# Shaping a nanobody against a putative endonuclease

The target is a putative endonuclease from Pseudomonadota, possibly a single domain of it. The binding site spans an exposed beta strand and nearby helices.

Target sequence: MTWLVYLLECADGSYYAGITNRLEHRLEAHNSGEGARYTRSRRPVTVIATQTHSDRSEASKAEARLKRLPRSQKRAFFET

Starting nanobody: DVQLVESGGGLVQPGGSLRLSCAASGFTISTPNMGWFRQAPGKEREFIGAILWSVGSPYYAVSEKGRFTISRDNSKNTLYLQMNSLRPEDTAVYYCAARTSKNFLVSEDAMDYWGQGTLVTVSS

The predicted pose of the binder on its target:
């Protein structure tokens, strides 16, 4: 089952990282206020990048790596 | 060689509908991520939405919710943009774009391939 690591840009310019196998549904949840506490107060959010993985375990490892990066390097995570 | 060829543009009245097509050929991988952008006169190229192969369903820029639908016919290697309730501000050149990486970055600088564009004019 294919999973995505995704990066959102929030209304205040901050970034939010997550994983999903249903991106459209997850994005709708974020923008309706049902996604996460962090994004609820920073709506609207937009998808600025995704990375495809073969399963949830691989996506979770990649998400962990992404979350450890400083903001200035998070976009570059997706440029390869 | 990889090609993306848009078609279906033209003149349409406000409130009308139009379906754009992007015929893709020459990809050596089976699963490019594809999307639609547009550029209105005097403005920067703007993201509309994309289909990621791995998910199979589209997602959209927030500003385009409800009027545009993206779909893909894998048997024809064709991406579609169905545009409804068109307004004069939708006048733009519409571009198909593709990226062959497992990564998809919503930025025109990140796209590997572009079509030539198809002009949509919304005017009475």
């Amino acid at each position: 089952m294919t999973w995505l690591v995704y990066l959102l840009e929030c209304a205040d310019g901050s970034y939010y990282a997550g994983i999903t196998n249903r991106l459209e549904h997850r994005l709708e949840a974020h923008n309706s206020g049902e996604g996460a506490r962090y994004t609820r107060s920073r709506r609207p959010v937009t998808v600025i990048a995704t990375q495809t993985h073969s399963d949830r375990s691989e996506a979770s490892k990649a998400e962990a790596r992404l979350k450890r990066l400083p903001r200035s390097q998070k976009r570059a995570f997706f440029e390869t | 060689d990889v090609q993306l060829v848009e078609s279906g543009g033209g003149l349409v009245q406000p409130g009308g509908s139009l379906r754009l097509s992007c015929a893709a050929s020459g990809f050596t991988i089976s699963t490019p991520n594809m999307g639609w952008f547009r550029q209105a006169p005097g403005k920067e190229r703007e993201f509309i939405g994309a289909i990621l192969w791995s998910v199979g369903s589209p997602y959209y820029a927030v500003s385009e919710k409800g009027r545009f639908t993206i779909s893909r016919d894998n048997s024809k290697n064709t991406l579609y943009l169905q545009m409804n309730s068109l307004r004069p501000e939708d006048t733009a050149v519409y571009y198909c774009a593709a990226r062959t990486s497992k990564n998809f970055l919503v930025s025109e600088d990140a796209m590997d391939y572009w079509g030539q564009g198809t002009l949509v004019t919304v005017s009475s």

All structures and binding effects here are computed, and only experiments could confirm them. Numbering runs sequentially along each chain and follows no antibody scheme. Each step alters the current lead, the best design so far.

## The CDR3 loop

Problem: What does E to S at position 108 do to the starting nanobody?

Solution: Predicted binding is about the same, and the change is not kept. Neither side chain makes steady target contact, so this charge appears dispensable.

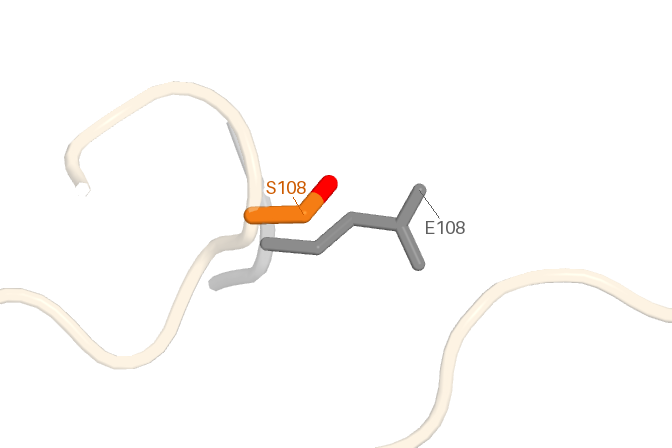
E to S at position 108, old side chain gray and new orange, with no target residue (blue in close-ups) near enough to draw. These views use one predicted model apiece and draw its polar contacts as dashes; the description keeps to bonds found in a majority of the models.

Problem: How do K to T at position 102 and N to I at position 103 fare together?

Solution: The predicted effect is negative, and both are dropped. Binder K102 rests against target Q51 and pairs backbones with T52, while binder N103 hydrogen-bonds to Q51 and touches F78. The variant cannot be placed reliably, and neither change can be blamed alone.

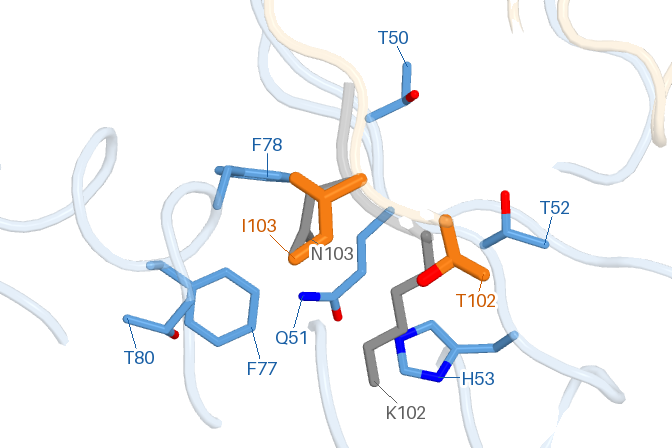
K to T at position 102 and N to I at position 103, near target Q51, T52 and F78.

Problem: What about N to W at position 103?

Solution: This design is predicted to bind more weakly, so N103 stays. Its position on the target is uncertain, but tryptophan may be too bulky to replace the small amide that bonds to target Q51.

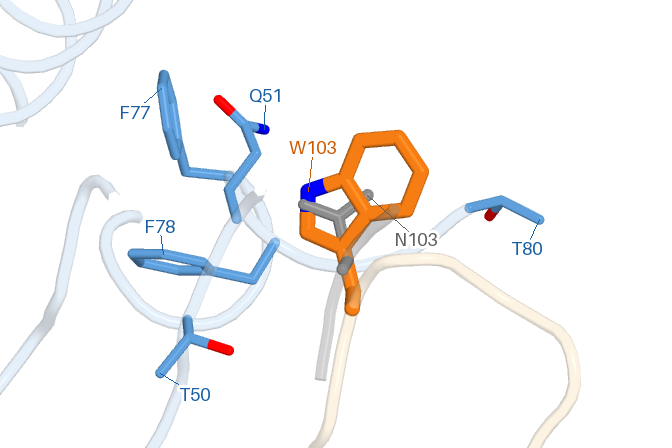
N to W at position 103, with target Q51, F77 and F78.

Problem: What follows from F to V at position 104?

Solution: A predicted loss follows, so F104 remains. Its backbone hydrogen-bonds to that of target T50. Valine could in principle do likewise, yet no dependable complex emerges, suggesting that the aromatic ring supports the loop's shape.

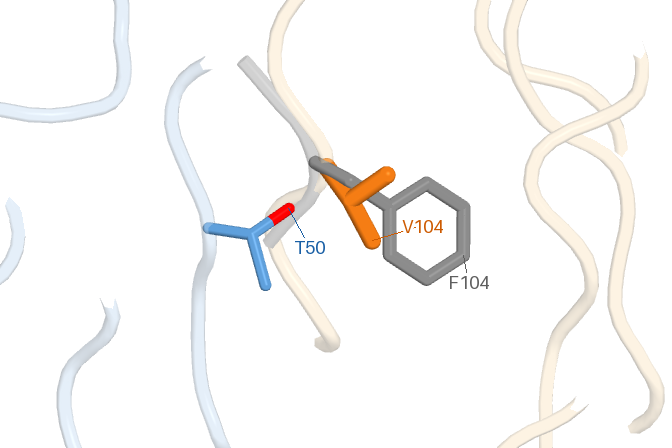
F to V at position 104, beside target T50.

Problem: Does N to M at position 103 suit the site?

Solution: It is predicted to be harmful and is discarded. Methionine is flexible but lacks the amide that bonds to target Q51, and its contacts are unresolved. Together with isoleucine and tryptophan, it suggests a preference for a compact polar residue here.

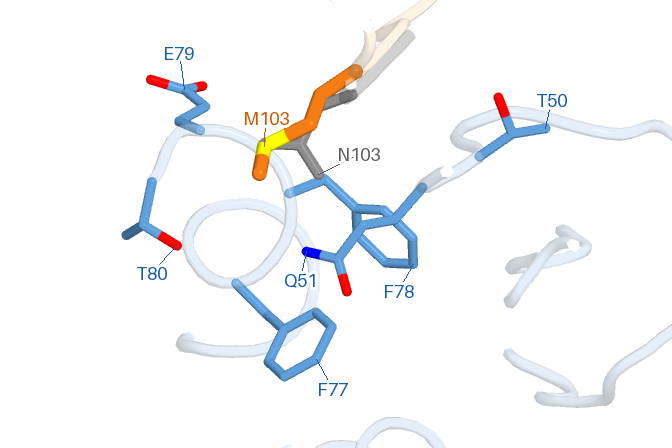
N to M at position 103, with target Q51, F77 and F78.

## The CDR2 loop

Problem: How does L to F at position 52 affect the design?

Solution: The predicted effect is negative, so L52 stays. Leucine nestles against target L4 and T50, whereas the variant finds no clear placement. A rigid ring may fit this space poorly.

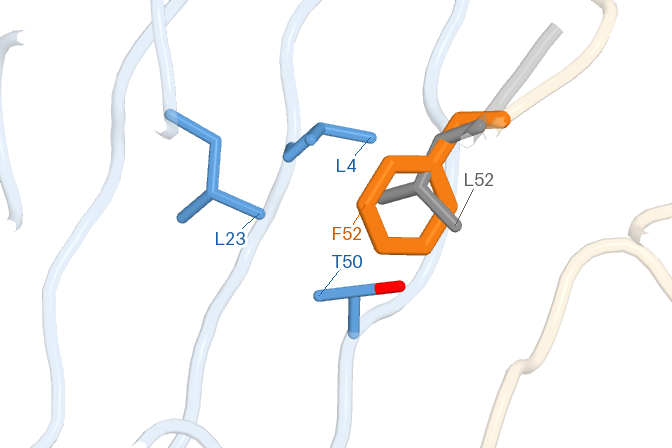
L to F at position 52, among target L4, L23 and T50.

Problem: What happens with P to T at position 58?

Solution: The design is predicted to bind more tightly and becomes the current lead. Proline only grazes target E24, while threonine hydrogen-bonds to it through both backbone and side chain. Its backbone NH and hydroxyl, both absent from proline, suit a carboxylate and probably explain the gain. Nearby, binder V55 shifts from target L4 to T2.

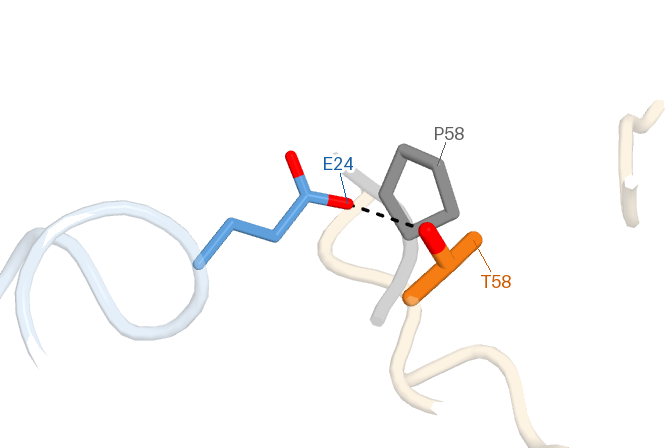
P to T at position 58, beside target E24.

## The loops along the target's strand and helices

Problem: Does L to I at position 105, in CDR3, matter?

Solution: It brings a predicted loss and is set aside. Leucine touches target E79; isoleucine also reaches F78, and neighboring binder residues gain hydrogen bonds. These contacts do not explain the result.

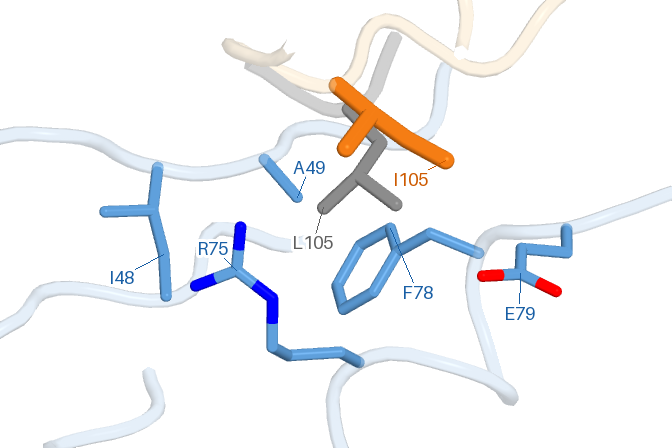
L to I at position 105, with target R75, F78 and E79.

Problem: What comes of S to G at position 54, in CDR2?

Solution: The change is predicted to be harmless but offers no advantage, so S54 stays. Although serine bonds to target T52 in the starting design, it has no steady contact in the current lead, and glycine makes none either.

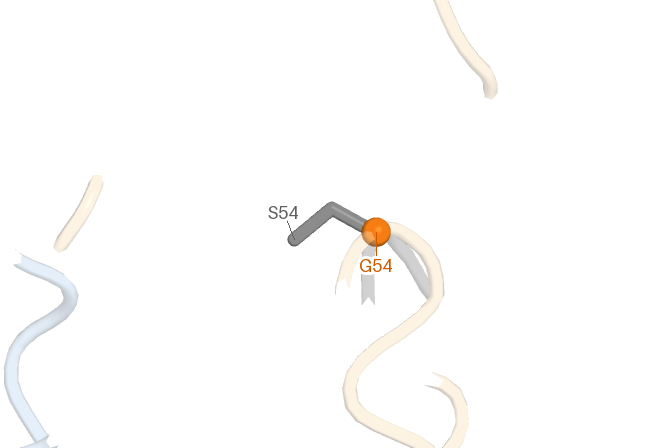
S to G at position 54, with no target residue near enough to draw.

Problem: How does CDR3 respond to V to Y at position 106?

Solution: A large predicted loss rules the change out. Valine lies against target I48, and their backbones hydrogen-bond. The variant has no trustworthy bound arrangement, perhaps because the much larger ring disrupts that close pairing.

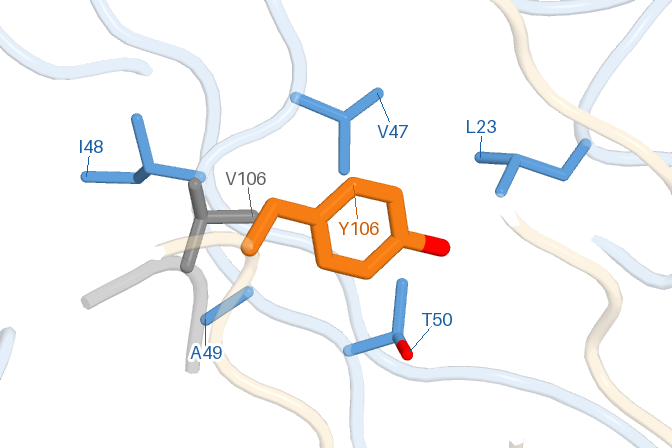
V to Y at position 106, near target V47, I48 and A49.

Problem: And K to L at position 102, in the same loop?

Solution: The design is predicted to bind more weakly, so K102 remains. Leucine preserves the backbone pairing with target T52 and gains hydrogen bonding there, while its packing moves from Q51 to T52. The contacts offer no clear reason for the loss.

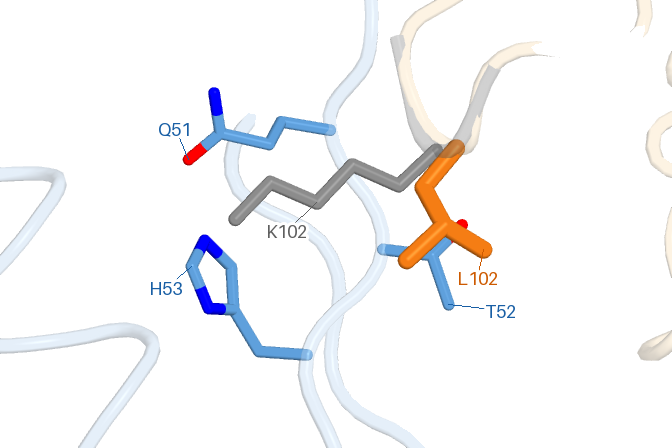
K to L at position 102, with target Q51, T52 and H53.

## CDR2 and neighboring CDR1

Problem: What is the effect of S to Y at position 57?

Solution: The predicted effect is strongly negative, and S57 is retained. This small CDR2 residue sits against target L23. With tyrosine the complex becomes uncertain, plausibly because there is no room for a ring.

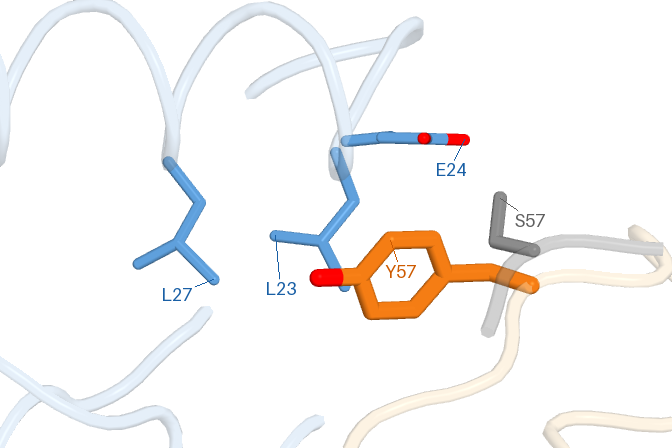
S to Y at position 57, near target L23, E24 and L27.

Problem: How does Y to I at position 59 turn out?

Solution: A predicted gain makes this the current lead. Both residues contact target L23 and V47, but branched, nonpolar isoleucine may match that aliphatic patch better. Elsewhere, the backbone of binder V106 gains a hydrogen bond to target R75, and binder N103 regains packing against target Q51.

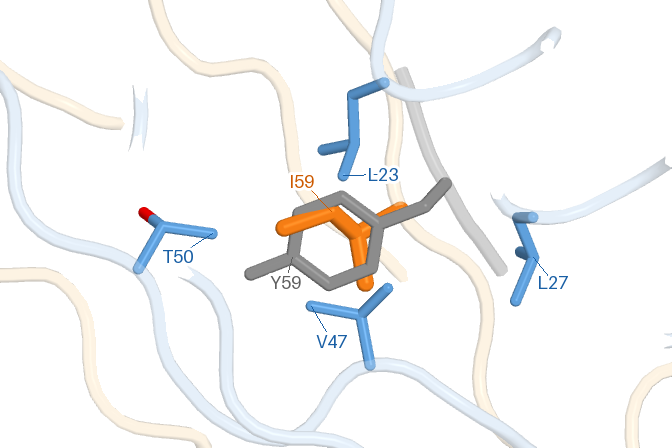
Y to I at position 59, with target L23, L27, V47 and T50.

Problem: What if W to R at position 53 accompanies I to Y at position 59?

Solution: The pair is predicted to be harmful and is not adopted. Arginine touches target T52, where tryptophan has no steady contact, and tyrosine reaches T50 as well as L23 and V47. However, binder V106 loses its bond to target R75. Undoing the previous step is a plausible cause, though this pair does not isolate it.

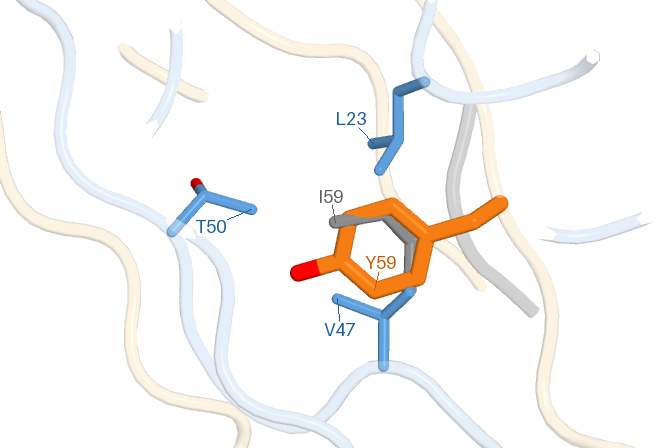
I to Y at position 59, with target L23, V47 and T50.

Problem: What if N to H at position 33, in CDR1, accompanies W to R at position 53?

Solution: The predicted effect is positive, and both enter the current lead. Neither position steadily touches the target before or after, so contacts leave the gain unexplained, and neither change earns individual credit.

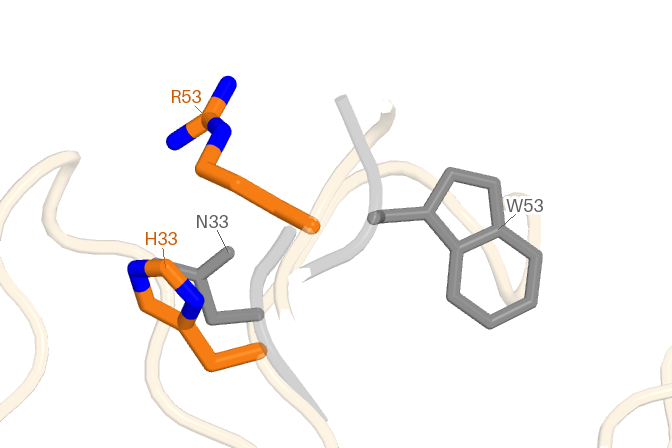
N to H at position 33 and W to R at position 53, with no target residue near enough to draw.

## CDR3 and the target's C-terminus

Problem: What does S to Y at position 101 do?

Solution: It is predicted to be helpful and joins the current lead. Serine's hydrogen bond to the backbone of target T80 gives way to tyrosine packing against E79 and T80. Binder N103 now pairs backbones with T80 and binder F104 meets target A49, although binder L105 leaves E79. The broad ring may help settle the target's tail against the loop.

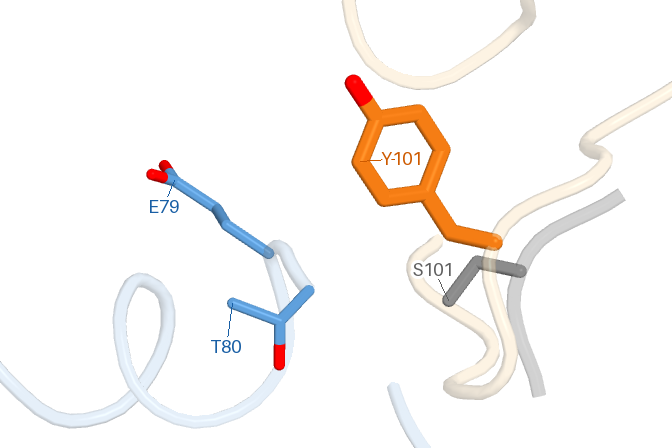
S to Y at position 101, beside target E79 and T80.

Problem: How does R to D at position 99 fare?

Solution: The design is predicted to bind far more weakly, so R99 stays. Arginine donates hydrogen bonds to the backbone of target F78 and E79, while the variant cannot be positioned with confidence. Aspartate is shorter, cannot donate those bonds and may be repelled by acidic E79.

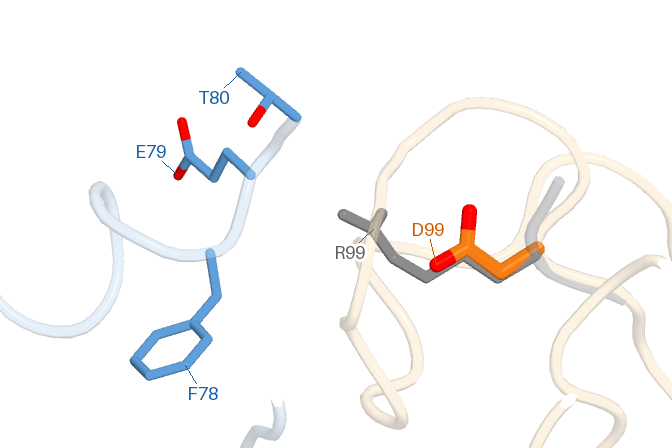
R to D at position 99, laid onto the earlier design's pose, with target F78, E79 and T80.

## The whole interface

The best design overall carries H33, R53, T58, I59 and Y101. It is predicted to bind far more tightly than the start, with a confidently modelled interface.

Final nanobody: DVQLVESGGGLVQPGGSLRLSCAASGFTISTPHMGWFRQAPGKEREFIGAILRSVGSTIYAVSEKGRFTISRDNSKNTLYLQMNSLRPEDTAVYYCAARTYKNFLVSEDAMDYWGQGTLVTVSS

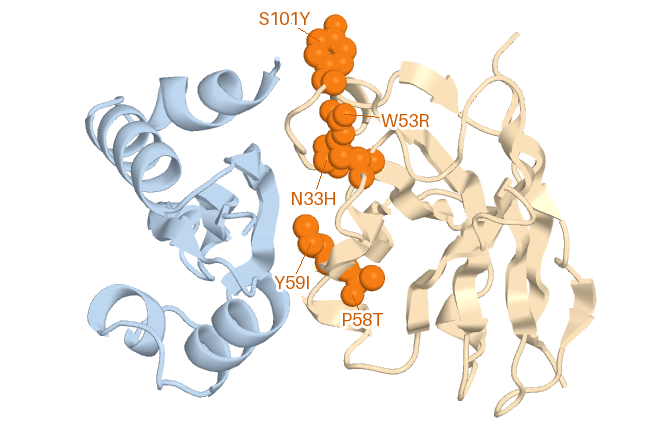
The final complex, target pale blue and binder pale orange, with side chains that differ from the start as orange spheres.

The predictions favor a CDR3 that pairs with the target's strand, joining the backbones of binder F104 and V106 to target T50 and I48. They prefer an aromatic ring at 104, leucine at 105, compact valine at 106 and lysine at 102. Near the target's C-terminus, they favor a long, positive hydrogen-bond donor at binder position 99, an aromatic face at 101 and a small amide at 103.

In CDR2, they favor a hydrogen-bond donor at 58 for target E24, a branched aliphatic residue at 59 for target L23 and V47, and leucine at 52 against target T50. The binder's framework V62 extends the packing to target P44 and T46.

The changes to avoid most are bulky rings at binder positions 57 and 106 and a negative charge at 99, followed by hydrophobic replacements at 103. Extra contacts alone do not guarantee a predicted gain.